# Editing a minibinder against a YlbF family regulator

The target was a YlbF family regulator from a Lachnospiraceae bacterium.

Target sequence: MEQTLDRAVEVLIEQLLLTTEYTTYLKMKEKIEDDEECLNKIRRFRQLSDELQNLTDEQRIREAARIEAECDALCDDPRVLDFMQSEIDFVRLYQGIIGRIITEIDIED

Starting binder sequence: LRRILKEENEMSEKMEELIDEFMEKLEEKGKANPSIEYLVRQRAYDYIEAIENGDLSPEEAEKQFKKVLELLQ

Structure prediction before any mutation:
Amino acid sequence: MEQTLDRAVEVLIEQLLLTTEYTTYLKMKEKIEDDEECLNKIRRFRQLSDELQNLTDEQRIREAARIEAECDALCDDPRVLDFMQSEIDFVRLYQGIIGRIITEIDIED
Amino acid sequence: LRRILKEENEMSEKMEELIDEFMEKLEEKGKANPSIEYLVRQRAYDYIEAIENGDLSPEEAEKQFKKVLELLQ
Repeated sequence: MEQTLDRAVEVLIEQLLLTTEYTTYLKMKEKIEDDEECLNKIRRFRQLSDELQNLTDEQRIREAARIEAECDALCDDPRVLDFMQSEIDFVRLYQGIIGRIITEIDIED
Repeated sequence: LRRILKEENEMSEKMEELIDEFMEKLEEKGKANPSIEYLVRQRAYDYIEAIENGDLSPEEAEKQFKKVLELLQ
């Protein structure tokens, strides 16, 4: 019983590791892992995303436009764009699987 | 346990719907681009994590995410 479920989980993991989304993510991550200039741009993008959440009501319009413009400029770098796309694609795949499990295993409340 | 998982999953689905609607409106205006999609998706994922950690209620997270989307339109 427990071994059968463990086996099914192992197969799921093996299939996840073989997806185009995961293998593309790994490929992009390897391309940039020693590229400090690209890594700094990705860190800056994430910092700007966090800053957007913390804007005061008074400054939101002007600062949101600045943040948007900076993020757009960072994504002009194809190394940044390709990595972020691959990361988003994999996260969406993973979350979709978890959501399907939750939706299809109906436990009455 | 099961109520918490359902609430988190329902909010994740809701935020995907909000993102899709947001990006469709931007495309109609000729303002859609990959950077803004990545920005709003990062915000959505952070709100889902906050719900999971108990830092925000699903209702408050949805309210805040909608304000972020309005700000970027």

All structures and binding effects described here were predicted by computation, and none is an experimental finding.

## Candidate 1: R2Y, S35M and R41E

Together, R2Y, S35M and R41E appeared to impair predicted binding severely. In the starting binder, R2 in helix 1 lay against the target's I107 and E108 and hydrogen-bonded to the E108 backbone. In helix 2, S35 hydrogen-bonded to the target's D72 beside C71 and C75, while R41 rested on the target's I88 and R92.

Glutamate might have relieved the repulsion between those arginines, whereas methionine needs more room than serine and cannot replace its hydroxyl. The candidate could not be placed reliably on the target, however, and no single edit could be blamed. The starting binder remained the working design.

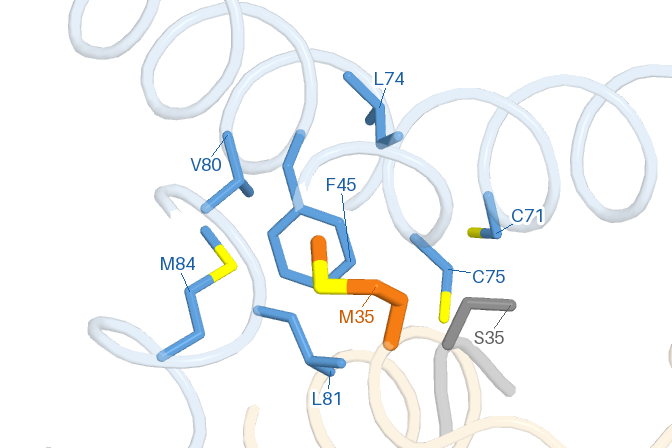
S35M is shown near the target's C71, C75, L81 and M84, with the old side chain in gray, the new one in orange and target residues in blue. Here and below, any dashes link polar atoms that lie close in one sampled model; the description keeps to bonds found in a majority of the models.

## Candidate 2: R2H

The R2H form of the binder was predicted to grip the target far less tightly. Histidine is shorter than arginine and usually uncharged, which could have altered the fit against the target's I107 and E108. With no trustworthy bound structure, the contacts could not explain so large a drop. The edit was discarded.

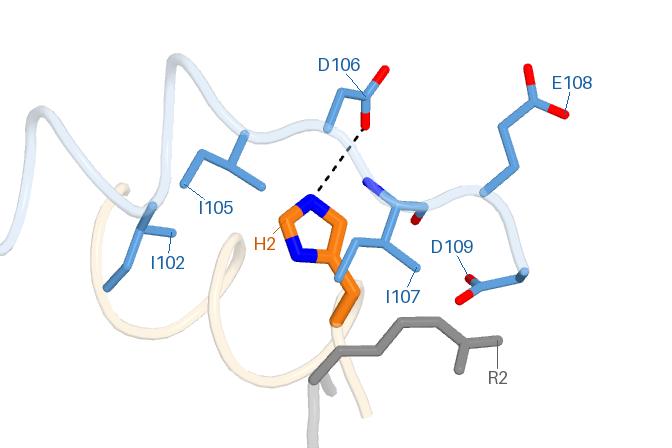
R2H is shown beside the target's D106, I107, E108 and D109.

## Candidate 3: N33P, L39T and R43F

After N33P, L39T and R43F, the computed affinity was much lower. The binder's loop residue N33 had only grazed the target's D72, but the helix 2 positions were well engaged. L39 had nestled against the target's F45, S49 and C71, and R43 had formed a salt bridge with the target's D50 and a hydrogen bond with Q53.

Threonine offers less nonpolar surface than leucine, and phenylalanine can make neither of arginine's polar bonds. Either loss may have mattered, as may the stiffening effect of proline, but the candidate's placement was too uncertain to tell. None was kept.

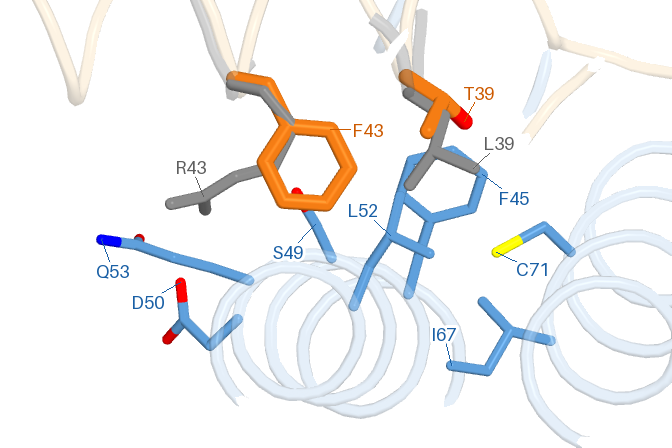
R43F and L39T are shown near the target's F45, S49, D50 and Q53, with the variant laid onto the earlier design's pose.

## Candidate 4: Q42N, R43Y and L71A

The modelled effect of Q42N, R43Y and L71A was strongly unfavorable for binding. The binder's Q42 had touched the target's F45, and its L71, in helix 3, had leaned on the target's R60. Both were shortened, while tyrosine removed the charge with which R43 had paired with the target's D50.

No dependable binding arrangement emerged. The repeated loss of R43 suggested that its salt bridge mattered, although the accompanying edits left this unproven. The working design was unchanged.

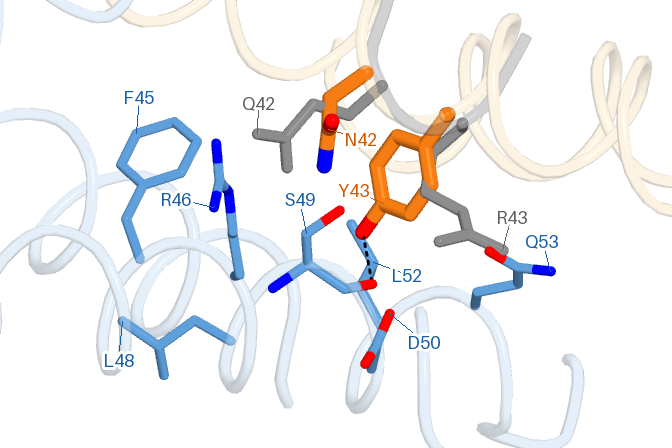
R43Y and Q42N are shown near the target's F45, S49, D50 and Q53.

## Candidate 5: K6L

The thing to know about K6L is that it weakened the predicted interaction. K6, in helix 1, had only brushed the target's I102 and I107. Leucine would seem to suit those nonpolar neighbors, yet the model could not settle on how this candidate bound. Lysine's charge may have been useful near the target's acidic tail, though the contacts did not show it. K6 was retained.

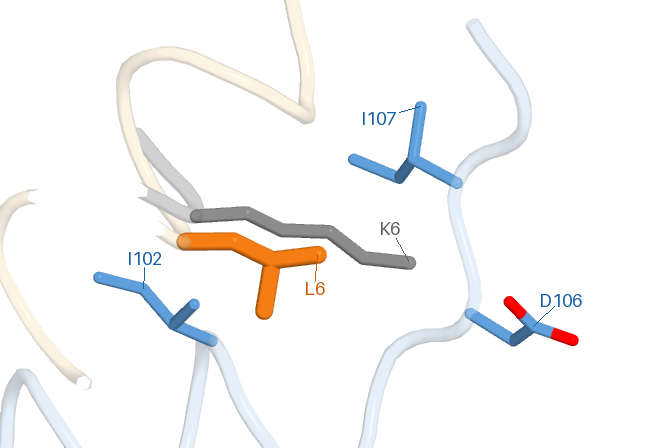
K6L is shown beside the target's I102, D106 and I107.

## Candidate 6: L26R

L26R appeared to improve predicted binding greatly. The leucine, in helix 1, had made no lasting contact with the target, whereas arginine formed a salt bridge with the target's E68. Its long, positively charged side chain probably supplied an extra anchor from a previously unused position. Because the edit was made alone, the gain could be assigned to it, and this candidate became the working design.

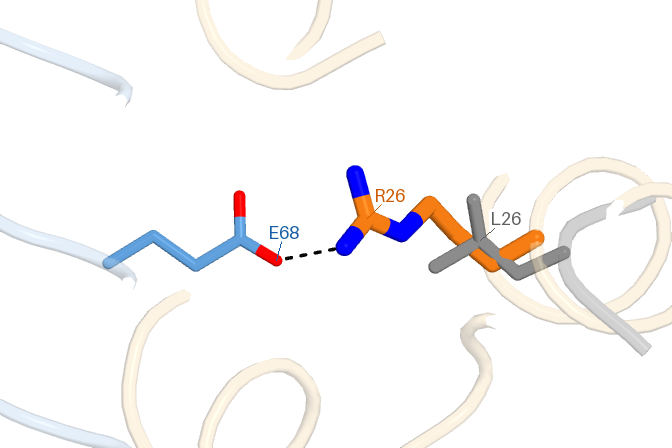
L26R is shown with the target's E68.

## Candidate 7: K31R and S35A

The form carrying K31R and S35A was predicted to hold the target less tightly. The binder's loop residue K31 had made no consistent contact, and arginine there barely reached the target's E68. Alanine at binder position 35 stayed against the target's D72 and C75 but lacked the hydroxyl that had bonded to D72. The binder's Y38 also lost touch with C75.

The missing hydrogen bond was a plausible cause, although the edits were not separated here. Neither was carried forward.

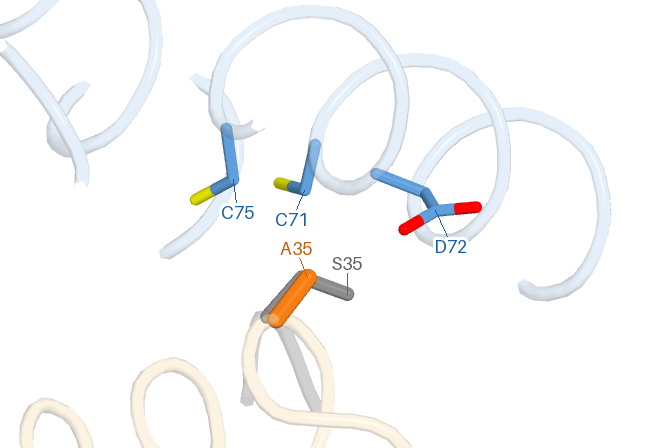
S35A is shown near the target's C71, D72 and C75.

## Candidate 8: N9Y

After N9Y, the computed affinity was about the same. In the working design, N9 in helix 1 touched the target's I102, and the larger tyrosine spread across G99, I102 and T103. The site evidently had room for a ring, but broader contact brought no clear benefit. The working design kept N9.

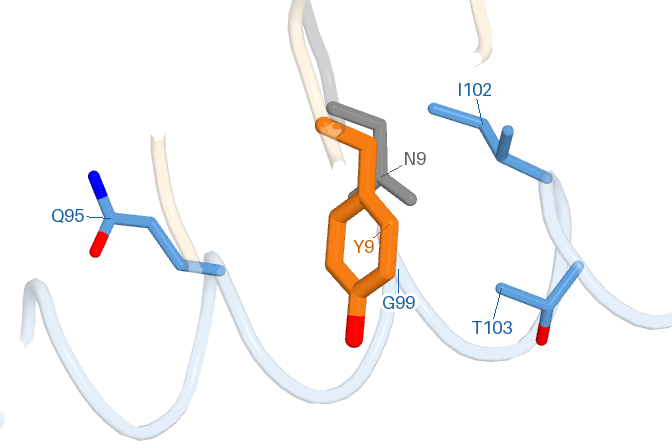
N9Y is shown beside the target's Q95, G99, I102 and T103.

## Candidate 9: S35A

On its own, S35A had an unfavorable effect on predicted binding. Alanine remained against the target's C75 but lost the hydrogen bond and other contact with D72. The changes spread further: the binder's Y38 left the target's C75 and L81, and its E16 lost a salt bridge with the target's R92.

New contacts, including hydrogen bonds from the binder's Y38 to the target's E87 and from its R2 to the I107 backbone, apparently did not compensate. Serine may have helped position helix 2 while the bulky Y38 sat a turn away. The edit was not adopted.

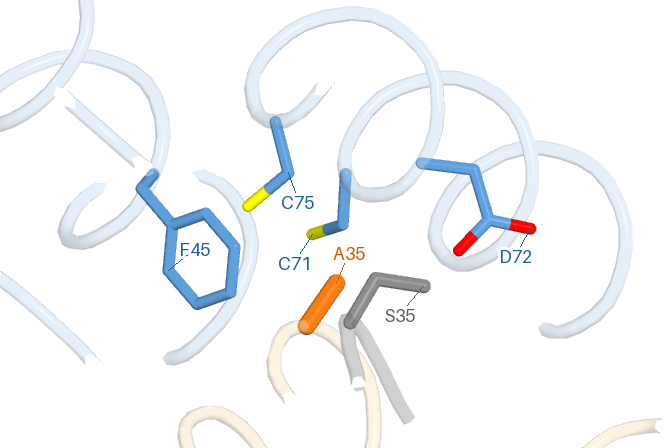
S35A is shown with the target's F45, C71, D72 and C75.

## Candidate 10: I36L and R41H

The pair I36L and R41H weakened the modelled interaction. At binder position 36, in helix 2, leucine touched the target's E68 as isoleucine had. Histidine at binder position 41 kept the contact with the target's I88 and replaced the like-charge pairing with R92 by a hydrogen bond. The binder's E37 also gained a salt bridge with R92.

These changes looked helpful, so the contacts did not account for the decline. Both edits were dropped.

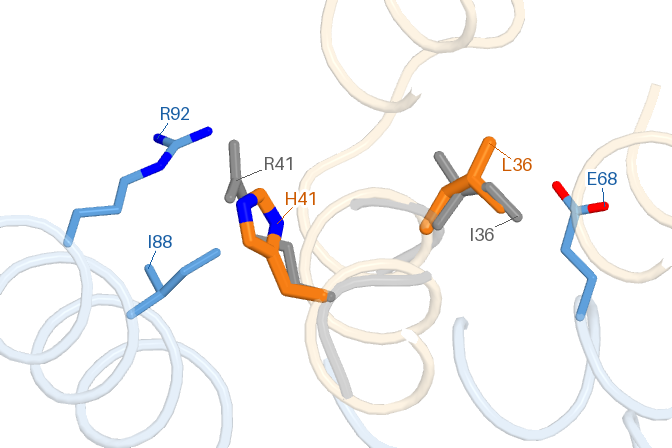
R41H and I36L are shown with the target's E68, I88 and R92.

## Candidate 11: R2H and E52K

R2H with E52K appeared to have essentially no effect on predicted binding. Histidine lay against the target's I107 as R2 did, and binder position 52, in helix 2, stayed clear of the target with either charge.

R2H had been very costly in the starting binder, so its effect depended on context. The added anchor at the binder's R26 may have made it tolerable, though a contribution from E52K could not be excluded. The working design stayed as it was.

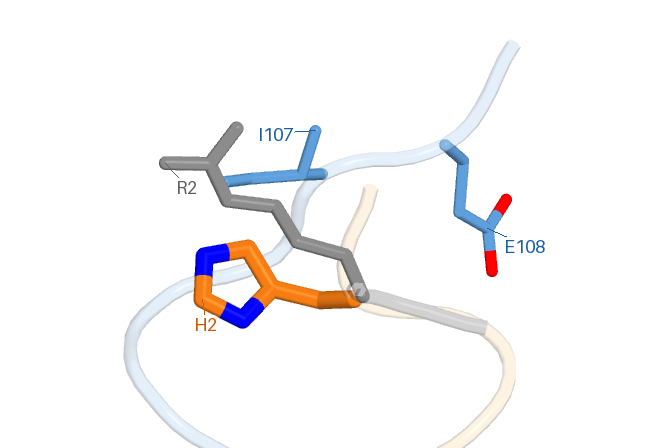
R2H is shown beside the target's I107 and E108.

## Candidate 12: R3N, R41Y and R43A

The R3N, R41Y and R43A form was predicted to grip the target much more loosely. The binder's R3, in helix 1, had touched the target's D109, and its R41 had rested on I88 and R92. Alanine at binder position 43 could reproduce neither the salt bridge with the target's D50 nor the hydrogen bond with Q53.

No credible complex was obtained. Removing so much positive charge against an acidic target may have been harmful, but the individual costs were unknown. The candidate was set aside.

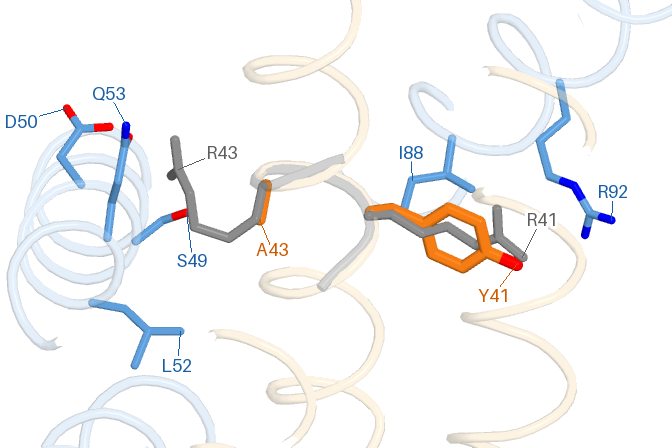
R43A and R41Y are shown near the target's D50, Q53, I88 and R92, with the variant laid onto the earlier design's pose.

## Candidate 13: N9Y and R26L

After N9Y and R26L, the expected affinity was far lower. Tyrosine again covered the target's G99, I102 and T103, while restoring leucine at binder position 26 removed the salt bridge with the target's E68. Since N9Y alone had been roughly neutral, the reversal very likely caused the fall. The working design retained N9 and R26.

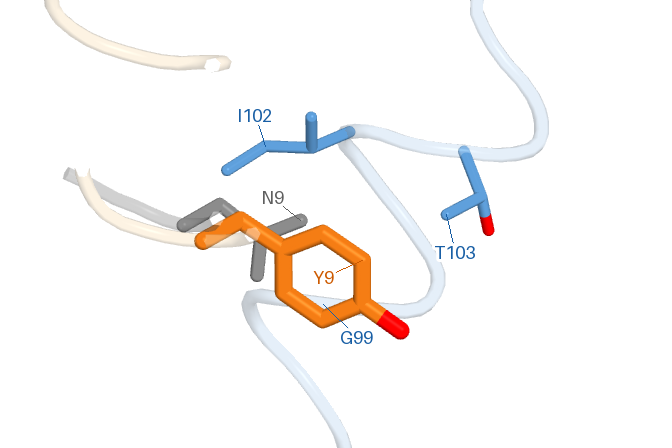
N9Y is shown against the target's G99, I102 and T103.

## Candidate 14: S35A, Y38V and F65M

The computed effect of S35A, Y38V and F65M was favorable for binding. The binder's A35 touched the target's D72 and C75 without a hydrogen bond. At binder position 38, valine kept tyrosine's nonpolar contacts with the target's F45, M84 and I88, but gave up C75, L81 and Q85, including a hydrogen bond to Q85. Binder position 65, in helix 3, made no regular target contact before or after.

Elsewhere, the binder's Q42 reached the target's I88, its Y45 reached R92, and its Y47 hydrogen-bonded to Q53. The smaller valine may have let helix 2 settle differently, making serine dispensable. Because S35A alone had hurt, the gain presumably depended on Y38V, F65M or the combination. All three entered the working design.

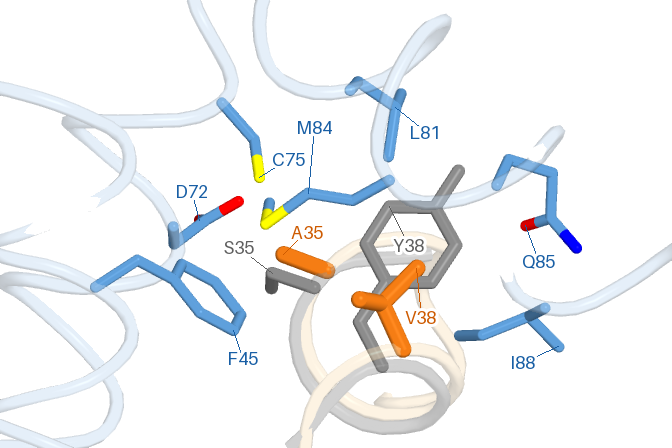
Y38V and S35A are shown among the target's F45, D72, C75, M84 and I88.

## Candidate 15: Y45I and K67Y

Y45I and K67Y together strengthened the predicted interaction. Isoleucine at binder position 45, in helix 2, kept the contacts with the target's I88 and V91 and let go of R92. A compact, nonpolar side chain plausibly suited that patch. In helix 3, Y67 hydrogen-bonded to the backbone of the target's L55, as K67 had.

The binder's Q64 gained a hydrogen bond to the target's Q53 backbone, while its Q42 withdrew from the target's F45 and I88. Neither edit could be credited separately, and both joined the working design.

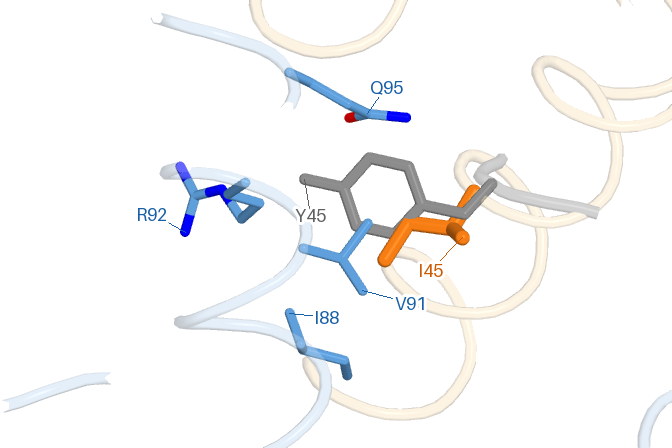
Y45I is shown beside the target's I88, V91, R92 and Q95.

## Candidate 16: K6F and S12G

K6F with S12G appeared to impair modelled binding sharply. In the working design, the binder's K6 formed a salt bridge with the target's D106 and a hydrogen bond to the I107 backbone. Phenylalanine lost both and lay against the target's Q95 instead, with a backbone hydrogen bond. Also in helix 1, glycine gave up the faint contact of S12 with Q95.

The binder's R43 lost its hydrogen bonds to the target's S49 and Q53, and its I45 left I88, suggesting a wider shift. Losing lysine's charge fitted the earlier K6L result, but glycine could also have loosened the helix. Neither edit was kept.

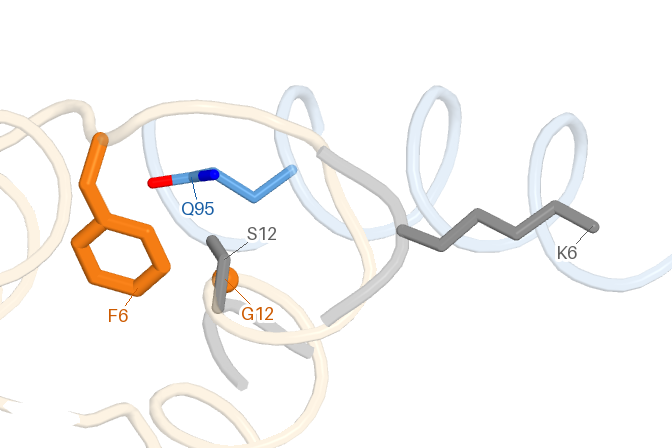
K6F and S12G are shown near the target's Q95, with the old binder laid onto the new pose.

## The final design

Candidate 15 was the best design overall, carrying L26R, S35A, Y38V, Y45I, F65M and K67Y. It was predicted to bind far better than the starting binder, and its interface was modelled with confidence.

Final binder sequence: LRRILKEENEMSEKMEELIDEFMEKREEKGKANPAIEVLVRQRAIDYIEAIENGDLSPEEAEKQMKYVLELLQ

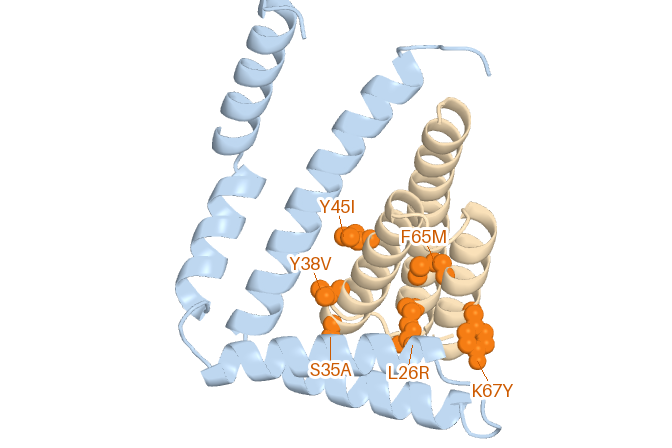
The whole final complex is shown with the target in pale blue, the binder in pale orange and the side chains that differ from the start as orange spheres.

## What this target wants from a binder

The predictions favored positive side chains facing the target's acidic residues. The best evidence was for the binder's R26 opposite the target's E68. The binder's K6 opposite D106, R43 opposite D50 and R3 opposite D109 followed the same pattern, though R43 and R3 were never edited alone. Conversely, the binder's acidic E16 paired with the target's R92.

Along helix 2, the predictions favored modest nonpolar side chains: the binder's V38, L39 and I45 covered the target's F45, L52, M84, I88 and V91. In helix 3, the binder's V68, L71 and L72 gathered around the target's L52. Hydrogen bonds from the binder's R43, Y47 and Q64 to the target's Q53, and from its Y67 to the L55 backbone, bordered that patch.

The predictions disfavored uncharged replacements at binder positions 6, 26 and 43, and alanine at position 35 while Y38 remained. Extra bulk at position 9 gained nothing, and no candidate that replaced R41 improved, despite its closeness to the target's R92. Edits at binder positions 2 and 35 fared differently in different company, so each needed judging within the design that carried it.